The target was an iron-sulfur cluster assembly accessory protein from Cytophagales.

Target sequence: MFENLHPVTISARAAEEIQKTMKTKNIPAGYGLRVGVKGGGCGGVSLLIGFDKPKNSDLIYTISDIPVLVDKKHTLYVMGKEVDYYEGEDANGFVFVEPINQIPKEPV

Starting nanobody, numbered sequentially along the chain: QVQLVQSGGGLVQAGGSLRLSCAASVRIPSNGRTGWYRQAPGKQRELVADIDGLGFPIYADSGKGRFTISRDNAKNTVYLQMNRLKPEDTAVYYCHADDWSDDGEEAWGQGTQVTVSS

A model of the two together, with the target as the first chain:
């Protein structure tokens, strides 16, 4: 049941950079940003993002005009994560973050 | 079958930089992924950075703000630029190729030692 909650969120800063990437990289029409997992060697799973075409098993929703794809089987691994954009002294890039003991308030 | 050949690495003082390279023997498909993992002695192998076939990257916390992953499609090569290296970055770094499918055949590079002295 999808009651105004998205398994994964995207920060405003990350959304801006993703939108720029979609224009500059010529992402094919119909593609979305996949948020998923892959098995890591000895250390469990890794959280990954990238552009991919939709599959029948995907949850699909839109954040800031970005189509987000999450395979239904991965939802528990990615639930509550946020895609953010980190700006450091030497490099910038996308990362996953977790809200610090705070969950966004539900609409009243 | 994909073979990954790594180059770069070595000994560097803290604060220094290294660039790792990972060349694929065959073309990685557009829905493929190539990335870098590292393993320090006595620790589990962990993600460092990953980039999809369209050039979209993601980074782990360990190197955020210091490491940059990039892709040269003409050479089927992925690079990891590591700046402001710390002794904690000392590890064997492995290149990895995979895709979004559950059945995809993954590939690992041979590993290269990065040693950061204080």
């Amino acid at each position: 049941m999808f009651e105004n909650l998205h398994p994964v969120t995207i920060s405003a800063r990350a959304a801006e950079e993703i939108q720029k990437t979609m224009k500059t990289k010529n992402i094919p029409a119909g593609y979305g940003l996949r948020v998923g997992v892959k098995g890591g060697g000895c250390g469990g799973v890794s959280l990954l993002i990238g552009f991919d075409k939709p599959k029948n098993s995907d949850l699909i929703y839109t954040i800031s005009d970005i189509p987000v794809l999450v395979d239904k089987k991965h939802t528990l691994y990615v639930m509550g994560k946020e895609v953010d954009y980190y700006e450091g002294e030497d490099a910038n890039g996308f990362v996953f973050v977790e809200p610090i003991n705070q969950i966004p308030k539900e609409p009243v | 079958q994909v073979q990954l050949v790594q180059s770069g690495g070595g000994l560097v003082q803290a604060g220094g930089s290294l660039r790792l390279s990972c060349a694929a023997s065959v073309r990685i498909p557009s829905n493929g992924r190539t990335g870098w993992y590292r393993q320090a002695p006595g620790k589990q192998r962990e993600l460092v950075a990953d980039i999809d076939g369209l050039g979209f990257p993601i980074y782990a916390d360990s190197g955020k703000g210091r490491f940059t992953i990039s892709r040269d499609n003409a050479k089927n090569t992925v690079y990891l630029q590591m700046n402001r290296l710390k002794p904690e970055d000392t590890a064997v770094y492995y290149c990895h190729a995979d895709d979004w499918s559950d059945d995809g055949e993954e590939a690992w590079g041979q590993g290269t030692q990065v040693t950061v002295s204080s």

All structures and binding effects described here, however plausible, were computed rather than measured.

## Variant 1: Y59T

The Y59T variant was assessed, and its predicted binding was weaker than that of the parent sequence, meaning the best design up to that point. In CDR2 of the binder, Tyr59 lay against target Gly93 and shared a backbone hydrogen bond with target Phe94. Threonine kept the bond but lost the Gly93 contact, suggesting that the side chain contributed beyond backbone pairing. Tyr59 was retained.

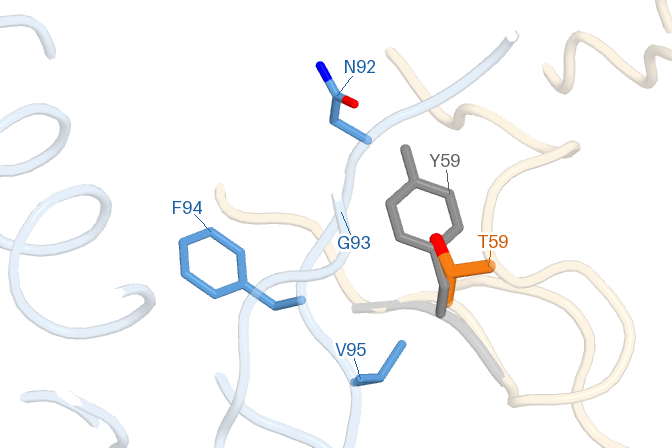
Y59T, with the old side chain in gray, the new one in orange and target Asn92, Gly93, Phe94 and Val95 in blue. Only one of the repeated predictions is pictured each time, with dashes for its possible hydrogen bonds; the discussion ignores those that don't recur across predictions.

## Variant 2: F56Y

The predicted consequence of F56Y was greatly weakened binding. Binder Phe56, in CDR2, occupied a largely hydrophobic pocket formed by target Ile18, Thr21, Leu33, Ile49, Phe51 and Phe94. The variant could not be placed reliably on the target and was discarded. The cost of burying a hydroxyl group in that pocket offered a plausible explanation.

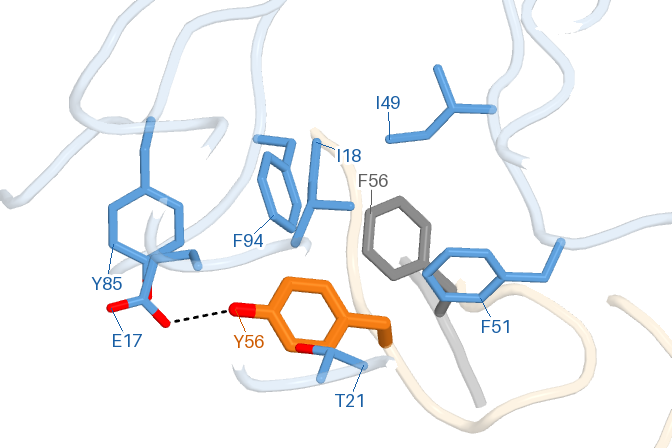
F56Y, shown with target Ile18, Thr21, Ile49, Phe51 and Phe94.

## Variant 3: G55F and D99N

G55F and D99N were modeled together and appeared to impair binding severely. Binder Gly55 in CDR2 had no consistent target contact, and phenylalanine only grazed target Lys25. In CDR3, Asp99 had made a backbone hydrogen bond to target Lys38, which asparagine scarcely reached. Contacts with target Leu48, Asp90 and Ala91 were lost elsewhere. The two effects could not be separated, and neither substitution was kept.

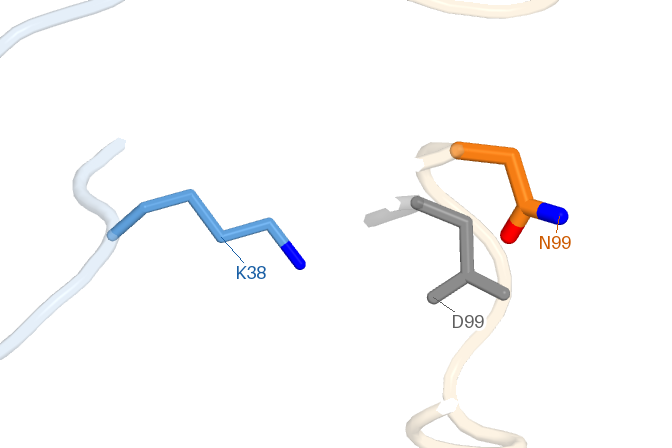
D99N, shown with target Lys38.

## Variant 4: W100F

Following W100F, the complex was predicted to be far less stable. Binder Trp100 in CDR3 had spread across target Arg34, Gly36, Leu48, Ile49, Gly50 and Asp52. The smaller ring may have covered this surface poorly, but without a dependable model of the variant complex the cause remained uncertain. The parent sequence was unchanged.

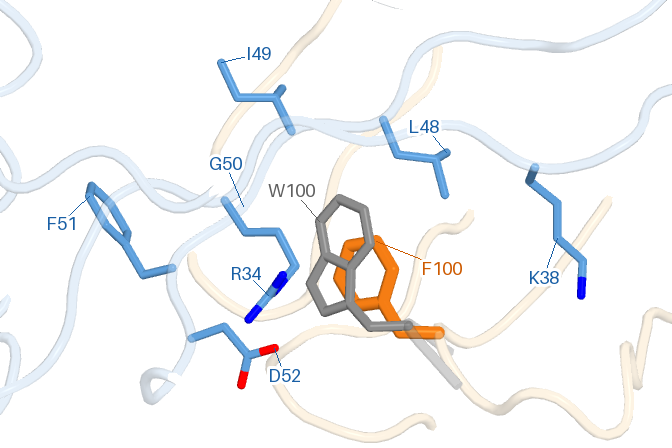
W100F, shown with target Arg34, Lys38 and Leu48 through Asp52.

## Variant 5: I58N

When edited by I58N, the binder was expected to bind much less strongly. Its Ile58, in CDR2, had nestled among target Leu48, Ile49, Phe94, Val95 and Phe96. No reliable bound arrangement emerged for the variant, which was dropped. A polar amide was probably ill suited to these nonpolar strand residues, whose side chains could not replace its hydrogen bonds to water.

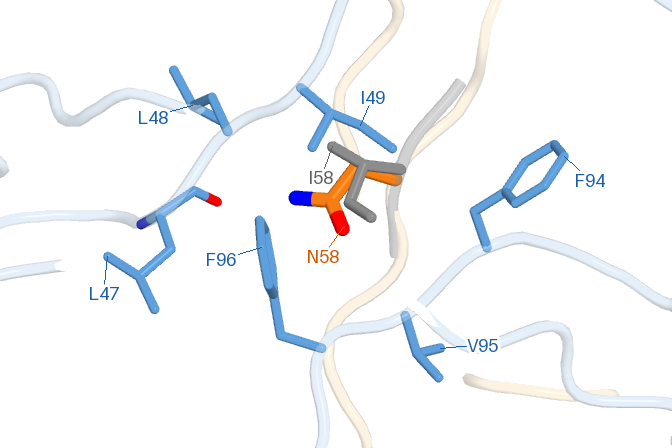
I58N laid onto the pose of the parent sequence, with target Leu47 through Ile49 and Phe94 through Phe96.

## Variant 6: R33H

Our model estimated that R33H boosted binding. Binder Arg33 in CDR1 had rested on target Leu48, whereas histidine only brushed Leu48, Ile49 and Gly50. However, binder Asn31 gained a hydrogen bond to target Asp52, and binder His96 met target Lys38, although the binder's Gln44 and Trp100 lost some packing. The benefit may therefore have been indirect, with the shorter, largely neutral side chain letting its neighbors settle differently. R33H entered the parent sequence.

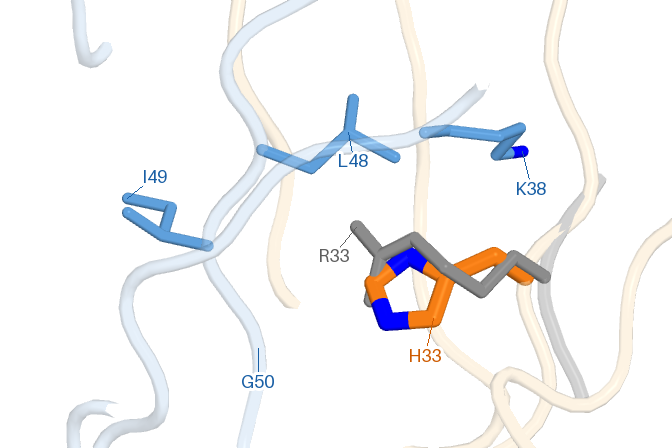
R33H, shown with target Lys38, Leu48, Ile49 and Gly50.

## Variant 7: F56K

For the F56K variant, computed binding was far weaker than that of the parent sequence. Within the pocket that had held binder Phe56, lysine maintained contact only with target Thr21 and Phe94. New contacts formed elsewhere, but binder Asn31 lost its hydrogen bond to target Asp52. As with tyrosine, the result suggested that this pocket disfavored polar groups. F56K was rejected.

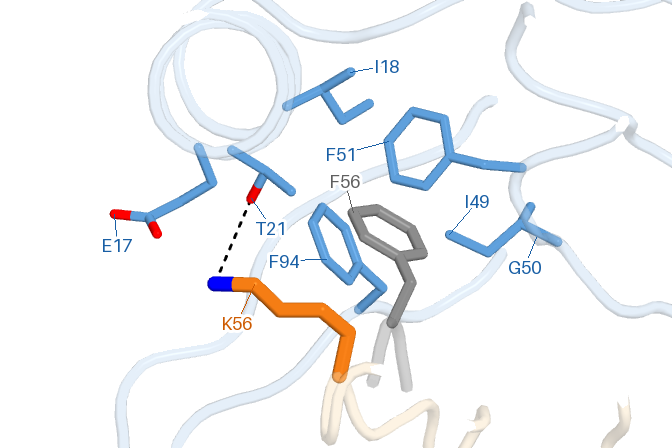
F56K, shown with target Glu17, Ile18, Thr21, Ile49, Phe51 and Phe94.

## Variant 8: I58W and Y59W

The modeled consequence of I58W with Y59W was weakened binding. At binder position 58, tryptophan gained target Leu47 but lost Val95. At position 59, it kept the existing contacts and added target Asn92. Meanwhile, the binder's own Leu47 lost target Ser46 and Leu48, and its Phe56 lost target Thr21. The added bulk may have disturbed the surrounding fit, and the pair was not carried forward.

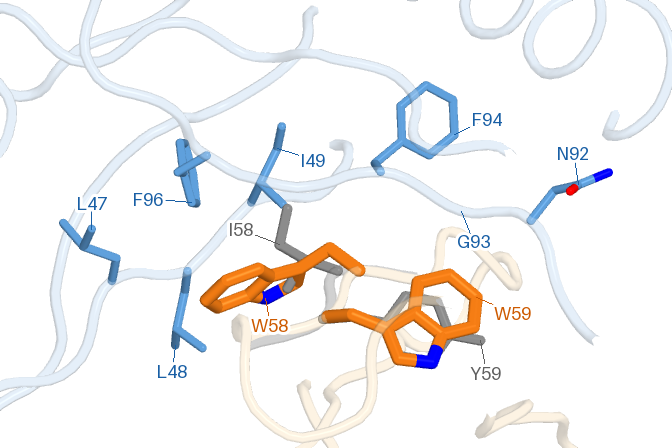
I58W and Y59W, shown with target Leu47 through Ile49, Asn92 through Phe94, and Phe96.

## Variant 9: D52S

When modeled, D52S appeared to impair binding greatly. Binder Asp52 in CDR2 had sat against target Gly50 and hydrogen-bonded to the backbone of target Phe51. Serine made no lasting target contact, probably because it was too short to reach that backbone. Hydrogen bonds gained by binder Gln44, Pro57 and Thr68 did not compensate, and aspartate was retained.

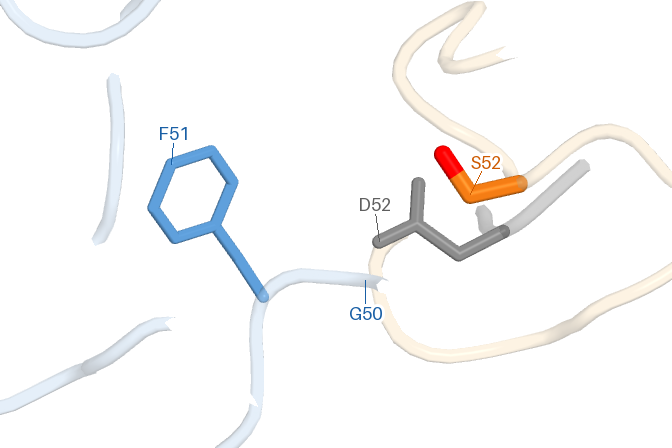
D52S, shown with target Gly50 and Phe51.

## Variant 10: L54F and W100D

Following L54F and W100D, the predicted complex was more stable. Binder Leu54 in CDR2 had contacted target Ile27 and Phe51, and phenylalanine extended this patch to target Pro28 and Tyr31. In CDR3, aspartate gave up the tryptophan's packing and its hydrogen bond to the backbone of target Val37, and lay near the similarly charged target Asp52.

Broader aromatic packing at position 54 seemed the likelier source of the gain, but neither substitution was tested alone. The contacts did not explain why losing Trp100 was tolerated here but not in W100F. Both substitutions were carried forward.

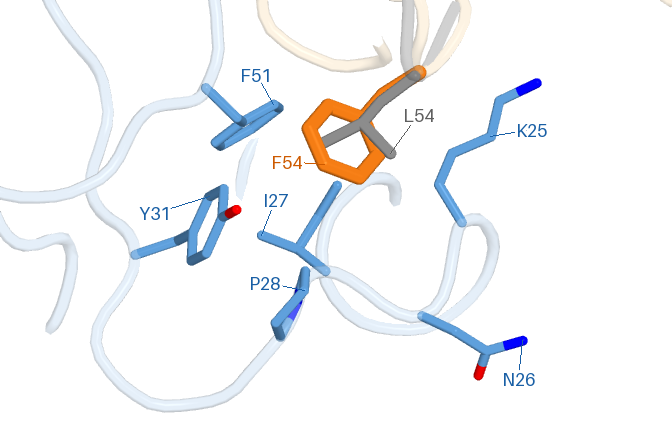
L54F, shown with target Ile27, Pro28, Tyr31 and Phe51.

## Variant 11: D50E and G55A

With D50E and G55A in CDR2, the binder was expected to bind far less strongly. Binder Asp50 had leaned on target Leu48, whereas glutamate only skimmed target Lys38, Leu47 and Leu48. Alanine, like glycine, hardly met target Lys25. Binder Asn31, Leu47 and Ile58 also lost packing. Either the longer acid or reduced backbone freedom at position 55 could have been responsible, and neither was kept.

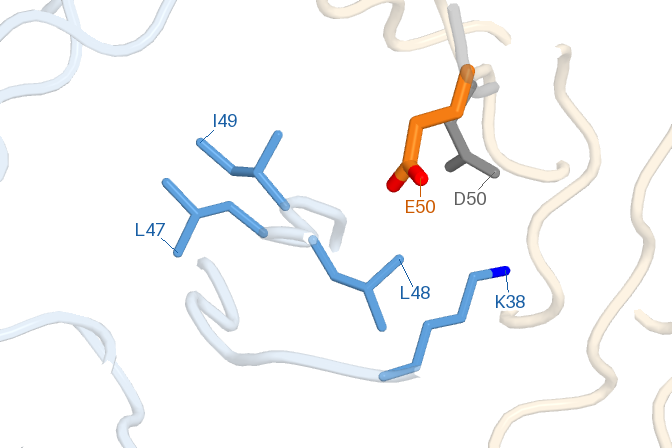
D50E, shown with target Lys38, Leu47, Leu48 and Ile49.

## Variant 12: D52F and Y59L

Our model estimated that D52F with Y59L sharply diminished binding. The substitutions removed the binder carboxylate that had bonded to the backbone of target Phe51, along with the ring that had lain against target Tyr86 and Gly93. The variant's position on the target was too uncertain for new contacts to be assigned. Either loss could have contributed, and the parent sequence stood.

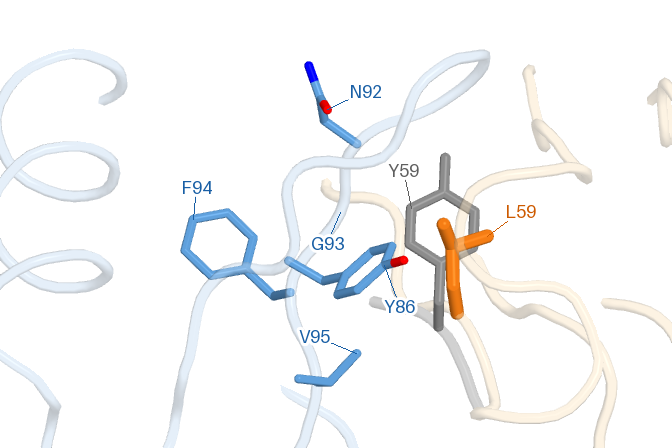
Y59L, shown with target Tyr86 and Asn92 through Val95.

## Variant 13: D50I and F56I

The variant combining D50I and F56I was assessed, and its predicted binding was weaker than that of the parent sequence. Binder Ile50 exchanged firm contact with target Leu48 for glancing contact with Ser46 through Leu48. Binder Ile56 held target Ile49, Phe51 and Phe94 but lost Ile18, Thr21 and Leu33. The binder's Leu47 and Ile58 also lost packing, while its His33 and Tyr37 gained hydrogen bonds. Neither substitution could be singled out, and both were dropped.

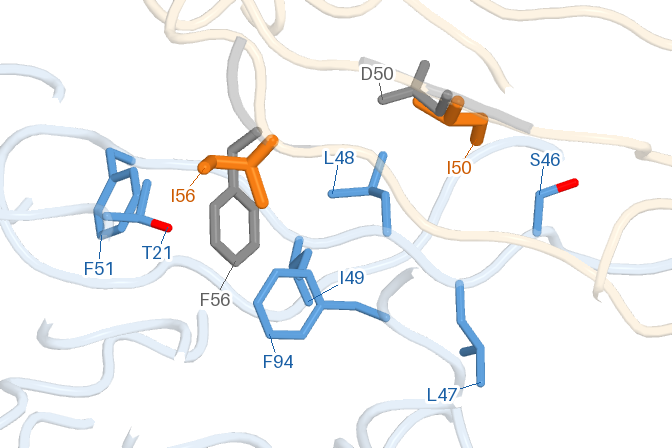
F56I and D50I, shown with target Thr21, Ser46 through Ile49, Phe51 and Phe94.

## Variant 14: Y59W and D98W

The computed consequence of Y59W with D98W was weakened binding. Binder Trp59 added target Ala91, Asn92 and Val95 to the tyrosine's contacts. In CDR3, Trp98 lay against target Lys38 and Leu48 but lacked the salt bridge that Asp98 had made with Lys38. Binder Asn31 and His33 also lost packing. These losses may have outweighed the wider contact and the new salt bridges from binder Asp100 and Glu106 to target Lys55 and Lys38, respectively. The pair was not adopted.

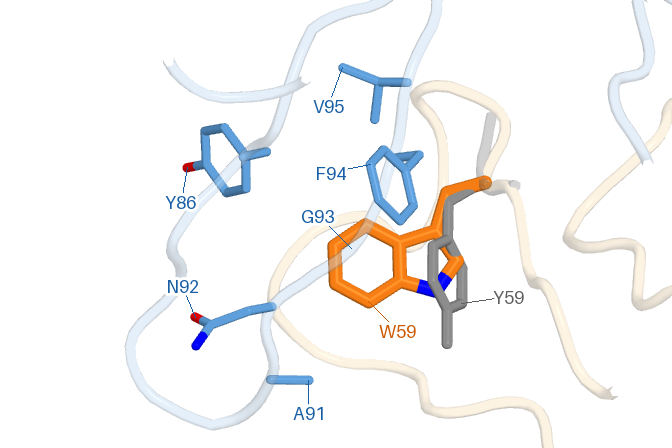
Y59W, shown with target Tyr86 and Ala91 through Val95.

## Variant 15: F56L

F56L was modeled and appeared to enhance binding. Binder Leu56 kept target Ile49, Phe51 and Phe94, gained Gly50, and relinquished Ile18, Thr21 and Leu33. Filling the whole pocket thus seemed unnecessary. Unlike tyrosine and lysine, leucine introduced no polar group, and it may have fitted the target strand more closely than phenylalanine. Isoleucine had made similar contacts, but its pairing with D50I prevented a direct comparison. F56L joined the parent sequence.

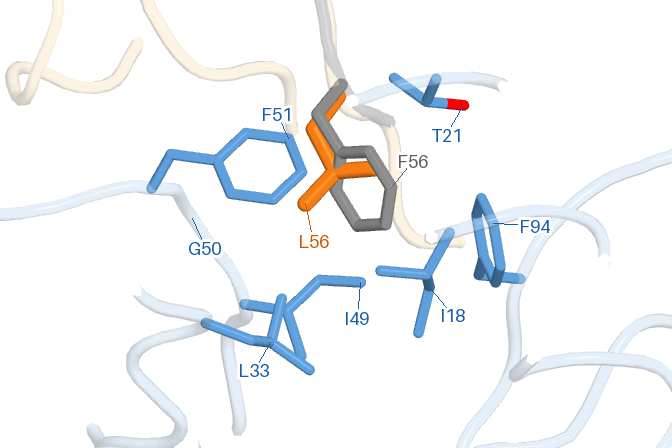
F56L, shown with target Ile18, Thr21, Leu33, Ile49 through Phe51, and Phe94.

## Variant 16: D52M

Following D52M, the modeled complex was much less stable. Binder Met52 lay against target Gly50 and Phe51 but lacked the hydrogen bond to the Phe51 backbone. Binder Ile58 also lost target Leu48, although binder Leu56 and Pro57 gained contacts. Together with D52S, this suggested that the aspartate's hydrogen bond was important and that nonpolar contact could not replace it. D52M was discarded.

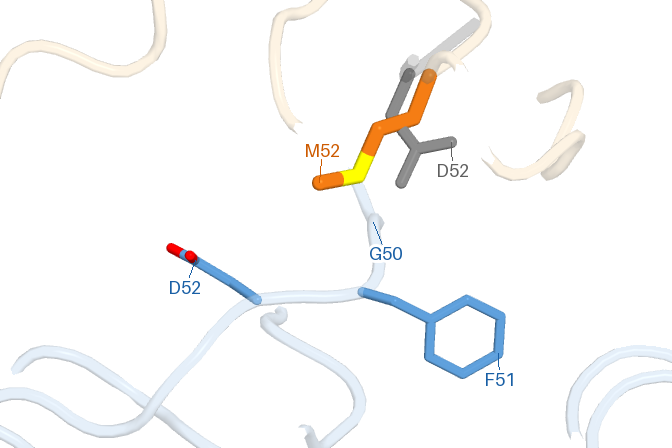
D52M in the binder, shown with target Gly50, Phe51 and Asp52.

## Variant 17: P57A

When edited by P57A, the binder was expected to bind about as strongly as the parent sequence. Its Pro57, in CDR2, had rested against target Phe94, while alanine made only faint contact with target Ile49 and Phe94. The proline ring therefore seemed to contribute little. With no clear gain, the parent sequence was retained.

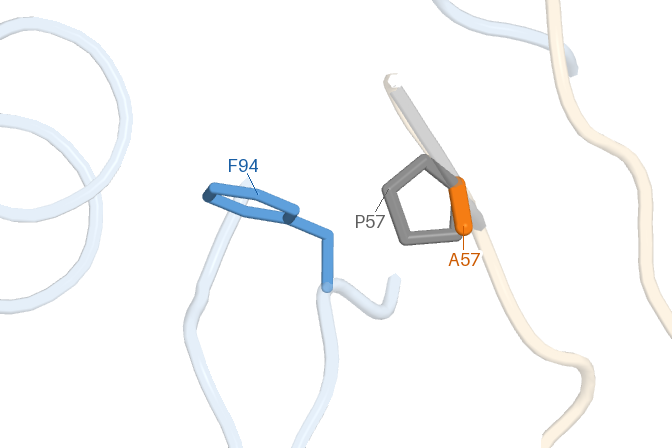
P57A, shown with target Phe94.

## Final design and target preferences

The best design carried R33H, L54F, F56L and W100D. It was predicted to bind far more strongly than the starting nanobody, and its interface was modeled with confidence.

Final sequence: QVQLVQSGGGLVQAGGSLRLSCAASVRIPSNGHTGWYRQAPGKQRELVADIDGFGLPIYADSGKGRFTISRDNAKNTVYLQMNRLKPEDTAVYYCHADDDSDDGEEAWGQGTQVTVSS

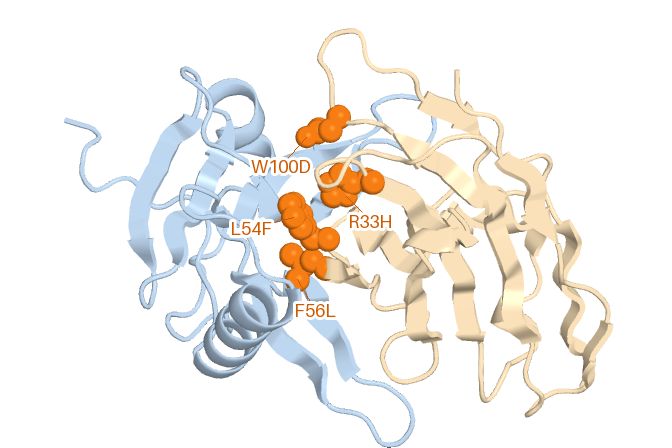
The whole final complex, with the target in pale blue, the binder in pale orange and side chains that differ from the start as orange spheres.

The predictions favored an interface carried mainly by CDR2, set against the target strands containing Leu48 to Phe51 and Phe94 to Phe96. On the binder, they favored aspartate at 52 to bond with the target backbone, a nonpolar side chain at 56, with leucine the best tested, and isoleucine at 58. Tyrosine was preferred at 59, where the backbone paired with target Phe94, and histidine was preferred to arginine at 33. Phenylalanine at 54 and aspartate at 100 were supported only as a pair. In the final model, binder Asp98 and Asp100 formed salt bridges with target Lys38, and framework Arg84 formed another with target Asp90.

The predictions disfavored polar or charged groups at binder position 56, a polar amide at 58, every tested replacement of Asp52, and phenylalanine at 100. Variants that altered binder Asp50 or Gly55, or put tryptophan at 58, 59 or 98, also fared worse, although these substitutions were tested only in pairs. Overall, the models favored matching nonpolar surfaces and preserving specific polar bonds over adding bulk.